The starting design is a 64-residue, three-helix minibinder that rests against a mostly helical surface of its target, a transposase IS200-like domain-containing protein.

Starting design: MKFFSKIWKEVAEKLKGKSPEEQIDILFDKRLEVYNSKEYSEEEKERIMFEANILMMLLYIKIE

Target: MPRKPRQLLPQYSDHVTCRCNNREFRLTRLQCRQVFLFALKKALDKFGFKLYALCIMSNHIHYLLEPSIREDLPKIMHWLNWYTAMCFNQMLNRTGHFWEKRYHSTGFENTDKKRALNTLRYIHANPKAANMQSGFFYDFSNYGTYDRLTDDGLTKWHPAFLSLGKTLDECAKNYRKFCHKYKPRPKPEKRSRWGSRFLPKVKKKKKNKVSPGQMRLPWADWEPPSNLVAEVARQFVLANCYDPEAAMKFFDDQ

A model of the two together, with the target as the first chain:
Amino acid sequence: MPRKPRQLLPQYSDHVTCRCNNREFRLTRLQCRQVFLFALKKALDKFGFKLYALCIMSNHIHYLLEPSIREDLPKIMHWLNWYTAMCFNQMLNRTGHFWEKRYHSTGFENTDKKRALNTLRYIHANPKAANMQSGFFYDFSNYGTYDRLTDDGLTKWHPAFLSLGKTLDECAKNYRKFCHKYKPRPKPEKRSRWGSRFLPKVKKKKKNKVSPGQMRLPWADWEPPSNLVAEVARQFVLANCYDPEAAMKFFDDQ
Amino acid sequence: MKFFSKIWKEVAEKLKGKSPEEQIDILFDKRLEVYNSKEYSEEEKERIMFEANILMMLLYIKIE
């Protein structure tokens, strides 16, 4: 069994962004977001990475995560995107690539507290910056886990957050203050074909009551249909394999 | 094995005695290796990865 070097490698966080292909708003359906969280839990169990931040937007997803071995990041992301694309294409009756071919990632050492806190806030601020929410609470981000100190079974609090105070309550208060100082960059004035023209501007003066889904990621409150993965697989095989019984003989011809 | 690229003969030995779940993992790992390889043309990669998808989906059906 190989031993780690005496000079331990720094622990890294990776800020990852995955976008839906052709800038389409494919993630607006509740069922797609629920399936994504289920797949994310499977990936966590399979690869053992830590999830620090998540925000599911209508056409892209932001993560802040730490693989157990940093070189595993491509494998984690390829698996997660493969698994979710198969499910989503079936659910939405789509063909072709669901995700853009390349995800974007930027890594930094966990000890870079300024970078880590800025990245956490940036990810959690995405709905606010997109004028979808007046504040930071959002059903499919884990901001609420940091603000309310809930346990959703997916989130680990980043060491930079834990350094904000002597108690978890102090950490949450200081992170909330840090988030409220956020000044988003001015939005580009360029028009997309559809998106920005049809999104109303939301003023911050109206405050919504925080719902249970905004306090924690709701992956555990939903189970997929018992045969979802098998049904996705059957439909894929029907569409793409003209002789499944001959193909199954691959496993017999050892 | 006329339906599948010869690369899968090598993988078939690794699948012996494995559960369907373990077989899916082995097939996915090979799929990723091919994706990252410079030994294959883009057309060859697409074919091999498509074949891997078929094999994995057949195993997902079997697991149900």
């Amino acid at each position: 069994m190989p031993r780690k070097p005496r000079q331990l490698l720094p622990q890294y966080s990776d800020h990852v962004t995955c976008r839906c292909n052709n800038r389409e708003f494919r993630l607006t359906r509740l069922q797609c977001r629920q399936v994504f969280l289920f797949a994310l839990k499977k990936a966590l169990d399979k690869f053992g990475f830590k999830l620090y931040a998540l925000c599911i937007m209508s056409n892209h997803i932001h993560y802040l995560l730490e693989p157990s071995i940093r070189e595993d990041l491509p494998k984690i992301m390829h698996w997660l995107n493969w698994y979710t694309a198969m499910c989503f294409n079936q659910m939405l009756n789509r063909t072709g690539h669901f995700w853009e071919k390349r995800y974007h990632s930027t890594g930094f050492e966990n000890t870079d507290k300024k970078r880590a806190l800025n990245t956490l806030r940036y990810i959690h601020a995405n709905p606010k910056a997109a004028n979808m929410q007046s504040g930071f609470f959002y059903d499919f981000s884990n901001y609420g886990t940091y603000d309310r100190l809930t346990d959703d079974g997916l989130t680990k609090w980043h060491p930079a957050f834990l350094s904000l105070g002597k108690t978890l309550d102090e950490c949450a208060k200081n992170y909330r203050k840090f988030c409220h100082k956020y000044k988003p960059r001015p939005k580009p004035e360029k028009r997309s074909r559809w998106g920005s023209r049809f999104l109303p501007k939301v003023k911050k003066k109206k405050k919504n009551k925080v719902s249970p889904g905004q306090m924690r990621l709701p992956w555990a409150d939903w189970e997929p249909p018992s045969n979802l993965v098998a049904e996705v697989a059957r439909q894929f095989v029907l569409a793409n394999c003209y002789d499944p019984e001959a193909a199954m003989k691959f496993f017999d011809d050892q | 094995m006329k339906f599948f690229s010869k690369i899968w003969k090598e993988v078939a030995e690794k699948l012996k005695g494995k559960s369907p779940e373990e077989q899916i993992d082995i097939l996915f790992d090979k799929r990723l290796e091919v994706y990252n390889s410079k030994e294959y043309s883009e057309e060859e990669k697409e074919r091999i990865m498509f074949e891997a998808n078929i094999l994995m989906m057949l195993l997902y059906i079997k697991i149900e």

The binder's N-terminal loop and first helix lie near target F250. Its second helix covers target H78, W79 and W82, and its third runs from target W82 across F236 to F251. All binding outcomes here, like the structures, come from computation rather than measurement.

Each variant is made from and compared with the working design, the best one so far. Residues belong to the binder unless marked as the target's.

I54, in the third helix, touches target C241. What does I54->Y do?

Result: Predicted binding is reduced, and I54 stays. The variant cannot be placed reliably on the target, so crowding by the larger ring is only a guess.

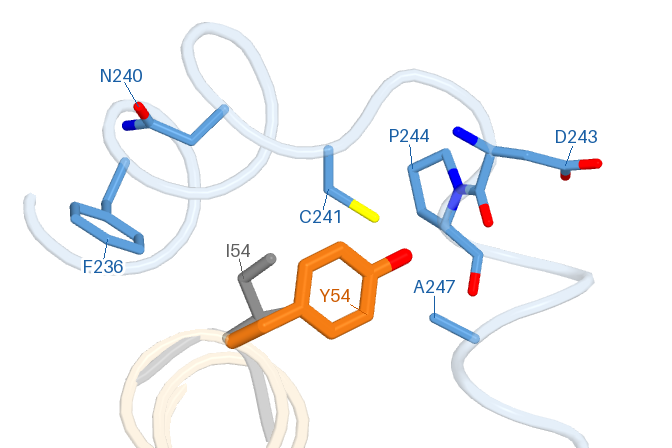
I54->Y overlaid on the earlier pose near target N240 and C241, with the old side chain gray, the new one orange and target residues blue. These views use one predicted model apiece and draw its polar contacts as dashes; only those that persist from model to model count as bonds in the text.

F50, a turn earlier, rests against target N240. How does F50->M fare?

Result: The mutation is expected to enhance affinity and joins the working design. M50 keeps the contact and also reaches target F236, perhaps because a flexible chain fits where a rigid ring cannot.

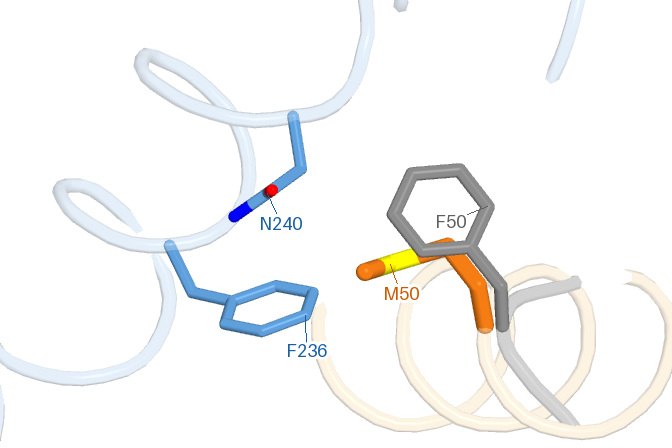
F50->M beside target F236 and N240.

In the first helix, A12 sits against target F250. What follows from A12->G?

Result: This is predicted to be harmful, so alanine remains. G12 only grazes target F250 and Q254. Losing the methyl group probably costs hydrophobic contact and may loosen the helix.

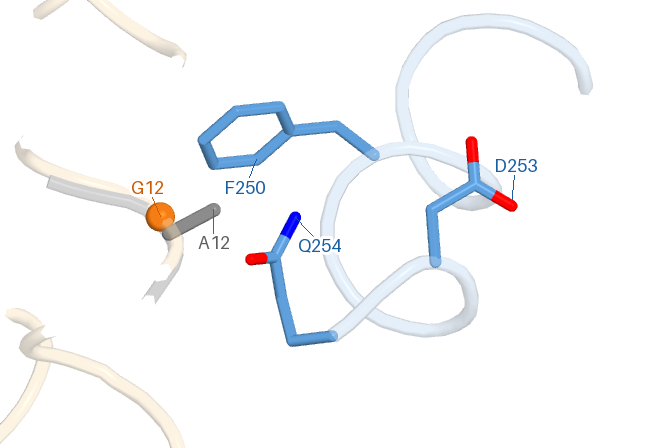
A12->G near target F250 and Q254.

F3, in the N-terminal loop, contacts target A246. What is the effect of F3->L?

Result: Predicted binding is reduced, and F3 is retained. Leucine still meets target A246, so the contacts alone do not explain the loss.

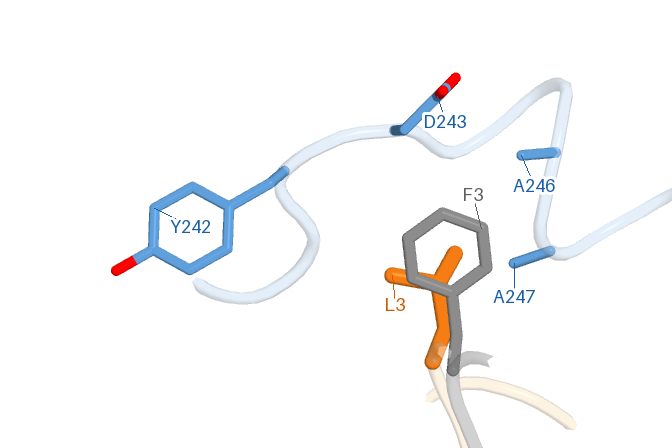
F3->L near target A246 and A247.

From the third helix, M57 reaches among target W82, M86, A233 and F236. What happens with M57->F?

Result: Affinity is expected to fall sharply, and the variant is dropped. Phenylalanine touches the same residues, which suggests that the trouble lies in fitting a broad, rigid ring between them.

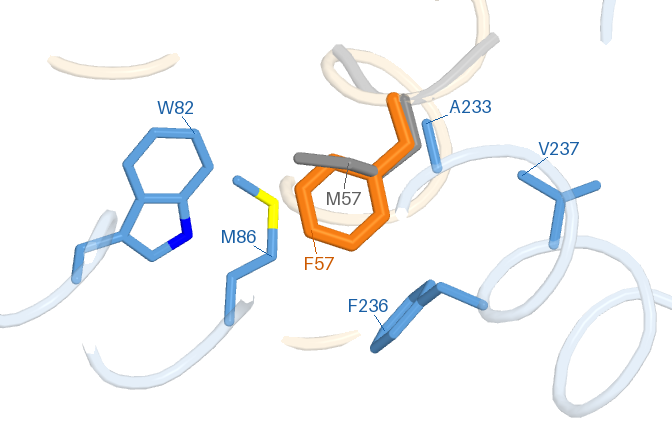
M57->F among target W82, M86, A233 and F236.

Nearby, N53 hydrogen-bonds to target W82 and leans on target F236. How does N53->D compare?

Result: Predicted binding is improved, and D53 is carried forward with M50. Its own contacts persist, while R31 now meets target W82 and E46 hydrogen-bonds to target H97. The charged carboxylate may be a better acceptor for the tryptophan's ring NH, though the added contacts could also contribute.

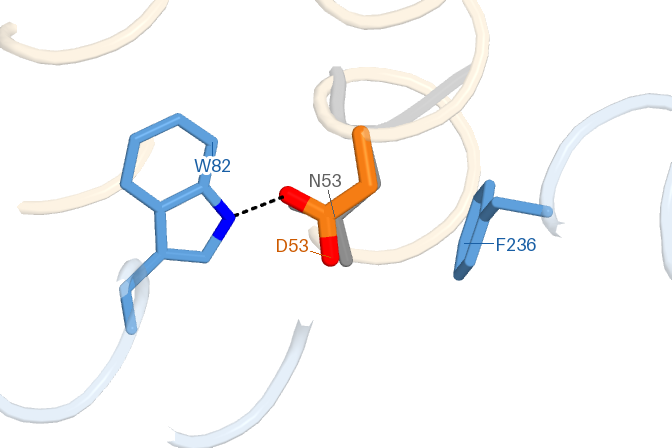
N53->D beside target W82 and F236.

What if M57->A shortens the side chain lying between target W82, M86, A233 and F236?

Result: The mutation is predicted to be harmful and is not kept. Alanine reaches only target A233, probably leaving a hydrophobic space unfilled.

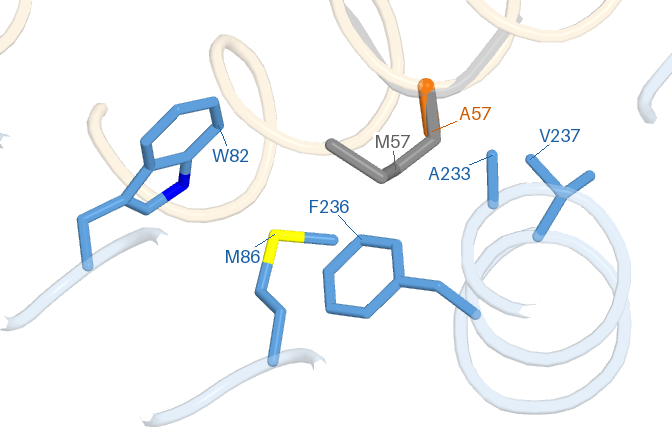
M57->A with target W82, M86, A233 and F236.

D25, in the second helix, forms a salt bridge with target K46. What comes of D25->R?

Result: Predicted binding is greatly reduced, so D25 stays. Arginine hardly reaches target K46. The likely cause is that an attraction has become a repulsion between positive charges.

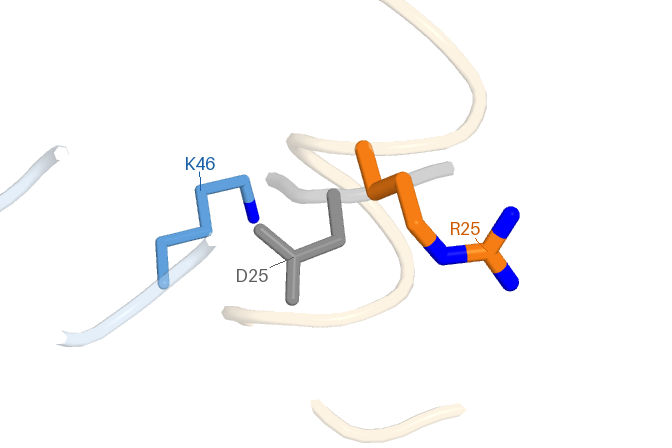
D25->R near target K46.

How does M57->L fare in methionine's place among target W82, M86, A233 and F236?

Result: It is expected to reduce affinity greatly, and M57 remains. No dependable bound arrangement emerges, so its contacts are unknown. Leucine is similarly sized and hydrophobic, but its branched shape may fit poorly.

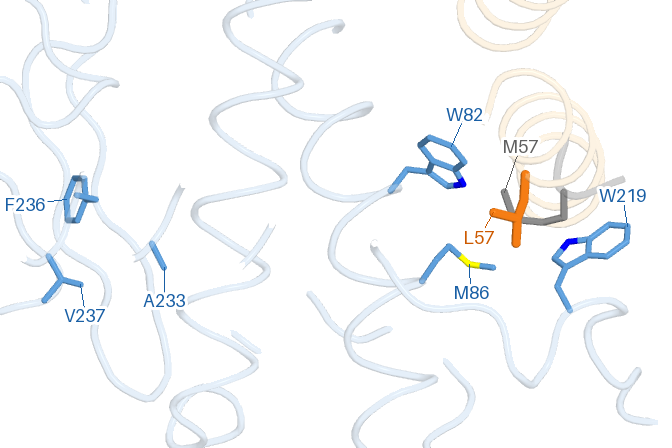
M57->L near target W82, M86, A233 and F236.

D25->W puts a large aromatic group in place of the acid paired with target K46. What is the outcome?

Result: Predicted binding is reduced, and the variant is set aside. W25 lies against target K46, F47 and W79, but cannot form the salt bridge. Also lost are E46's hydrogen bond to target H97 and E64's salt bridge to target R234. New packing and the absence of repulsion may explain why tryptophan costs less than arginine.

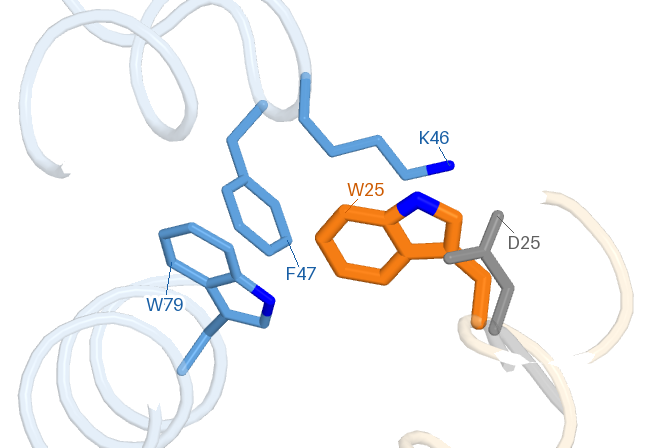
D25->W beside target K46, F47 and W79.

L55, in the third helix, contacts target F250 and F251. Does L55->V make a difference?

Result: Predicted binding is essentially unchanged, and the working design keeps leucine. Valine touches only target F251. W8 gains contact with that ring as L27 loses it, and A12 and L15 part from target F250. This hydrophobic patch seems able to absorb some rearrangement.

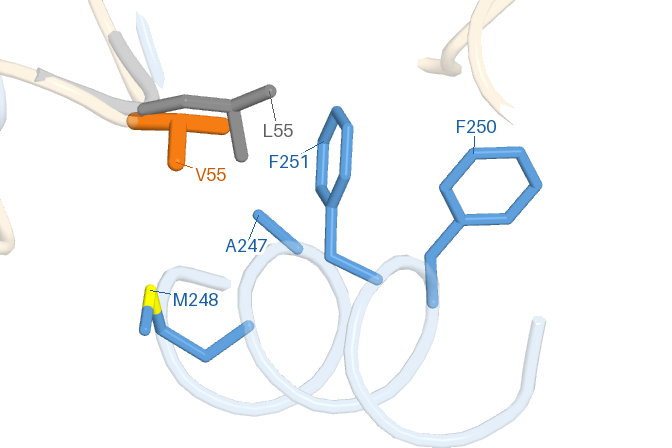
L55->V near target F250 and F251.

M57->N brings an amide to the position touching target W82, M86, A233 and F236. How does it do?

Result: This is predicted to be very harmful, so methionine stays. Asparagine retains only target A233 and F236. Burying a polar group among hydrophobic neighbors may cost more than the gap alanine leaves.

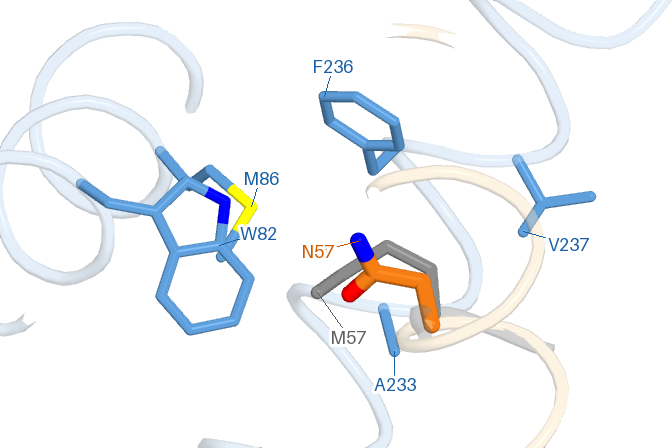
M57->N with target W82, M86, A233 and F236.

On the second helix, D29 makes a salt bridge with target K75. What does D29->K do?

Result: Predicted binding is sharply reduced, and D29 is retained. Lysine finds no lasting partner, probably because target K75 repels it. Hydrogen bonds from Y35 to the target's K101 backbone and from E46 to target H97 also disappear.

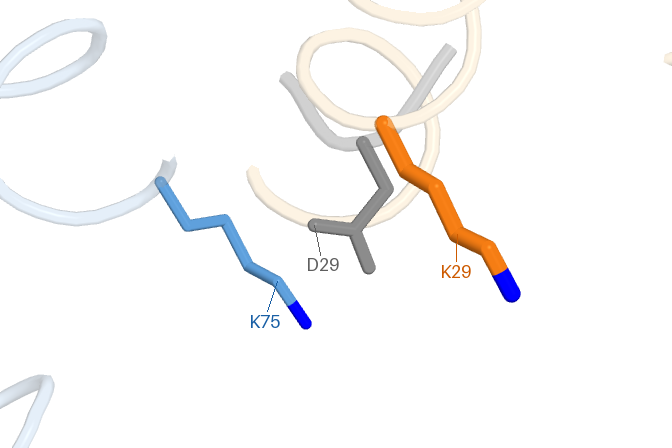
D29->K near target K75.

E46, in the third helix, hydrogen-bonds to target H97. What follows from E46->D?

Result: The mutation is predicted to be harmless but offers no clear gain, so E46 stays. The shorter acid makes no consistent target contact, suggesting that this hydrogen bond contributes little.

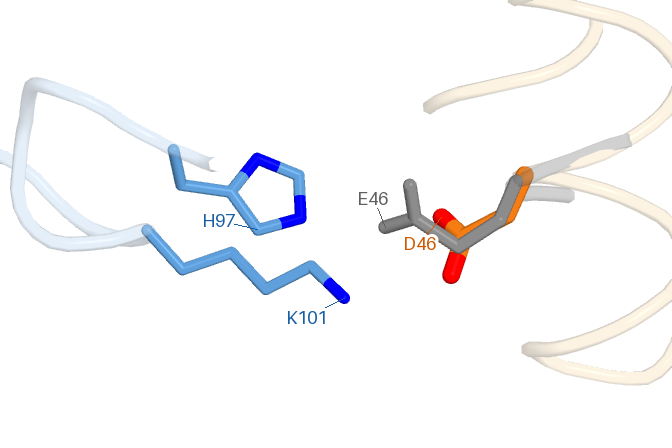
E46->D near target H97 and K101.

With D53 now present, M57 still contacts target W82, M86, A233 and F236. How does M57->F behave in this setting?

Result: Again, it is expected to reduce affinity greatly and is discarded. The ring keeps methionine's neighbors, so a mismatch of shape remains a plausible reason.

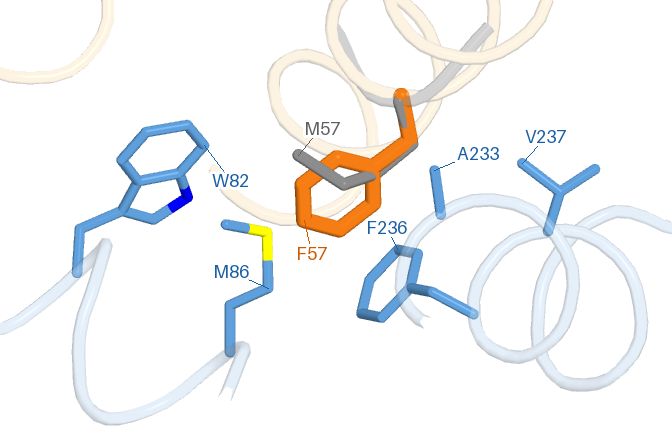
M57->F amid target W82, M86, A233 and F236.

At the binder's N-terminus, M1 lies against target F250. What happens with M1->S?

Result: Predicted binding is reduced, and M1 remains. Serine merely brushes target A246, although D53 gains packing against target W82. The small polar side chain probably cannot replace methionine's hydrophobic cover of target F250.

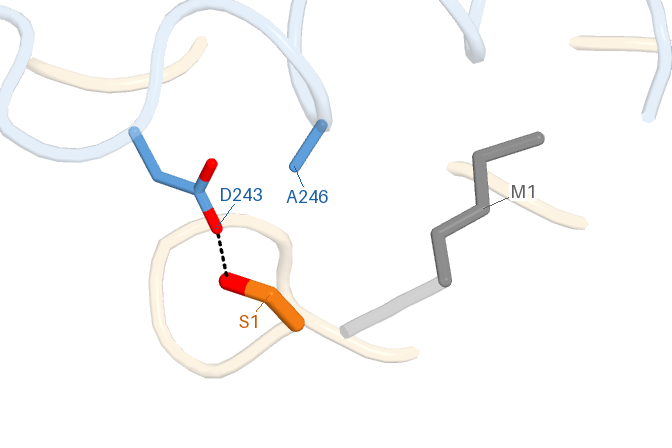
M1->S near target D243 and A246, with the old binder overlaid on the new pose.

L32, in the second helix, touches target K75 and H78. How does L32->F compare?

Result: It is predicted to be helpful and enters the working design. Phenylalanine keeps those contacts and extends to target P74, so its broader face probably covers this helical surface more fully.

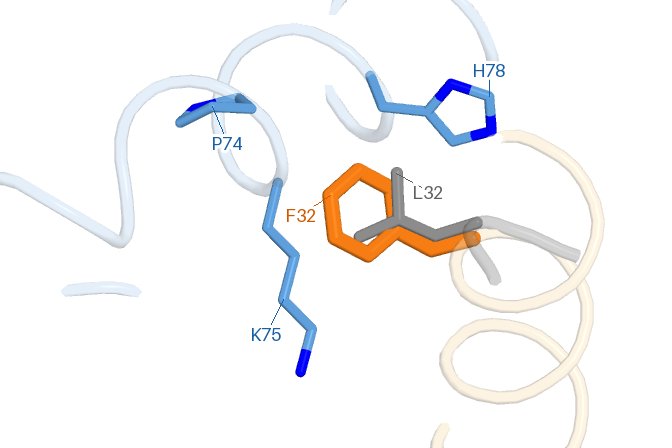
L32->F beside target P74, K75 and H78.

L58, in the third helix, sits against target V237, A247 and M248. What is the effect of L58->V?

Result: Predicted binding is about the same, and leucine stays. Valine meets target M248 and F251, and K16 gains target Q254. Meanwhile L15, I54 and I61 lose target F251, N240 and V237, respectively. The site appears to tolerate a smaller hydrophobic residue by repacking.

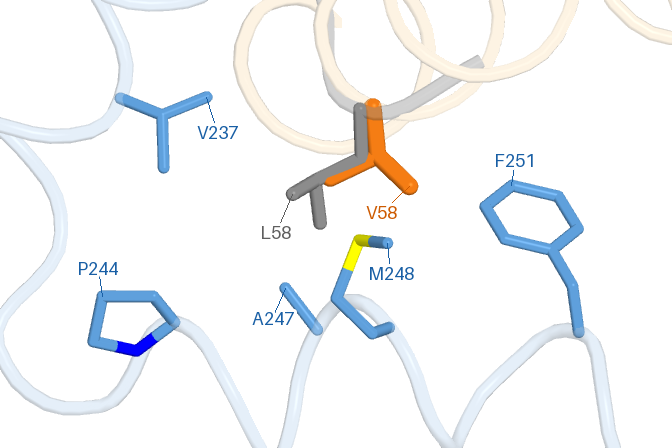
L58->V near target V237, M248 and F251.

The best design overall combines F50->M, N53->D and L32->F. Its predicted binding is greatly improved over the start, and its interface is modelled with confidence.

Final design: MKFFSKIWKEVAEKLKGKSPEEQIDILFDKRFEVYNSKEYSEEEKERIMMEADILMMLLYIKIE

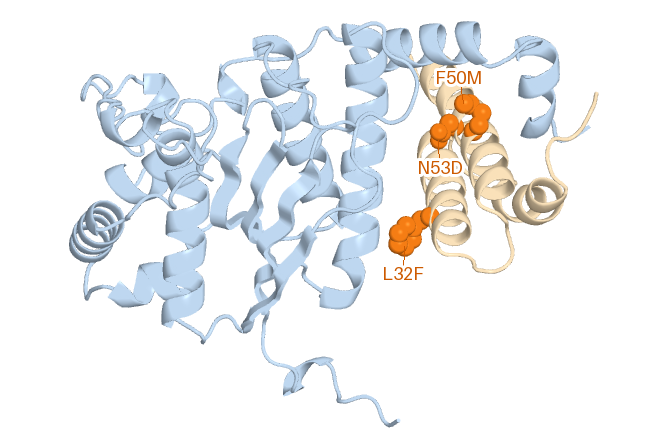
The final complex, with the target pale blue, the binder pale orange and the mutated side chains as orange spheres.

The predictions favor a closely fitted hydrophobic center. Position 57 prefers methionine among target W82, M86, A233 and F236: alanine does worse, and phenylalanine, leucine and asparagine much worse. Flexible methionine also suits position 50, beside target F236 and N240, while an aromatic ring suits position 32, over target P74, K75 and H78. Near target A246 and F250, the predictions favor keeping M1, F3 and A12. Valine is tolerated at either 55 or 58, as is a shorter acid at 46.

They also favor aspartates at 25 and 29, facing target K46 and K75, and at 53, accepting a hydrogen bond from target W82. The changes to avoid are positive charges opposite those lysines, tryptophan at 25, tyrosine at 54, and smaller side chains at 1, 3 and 12.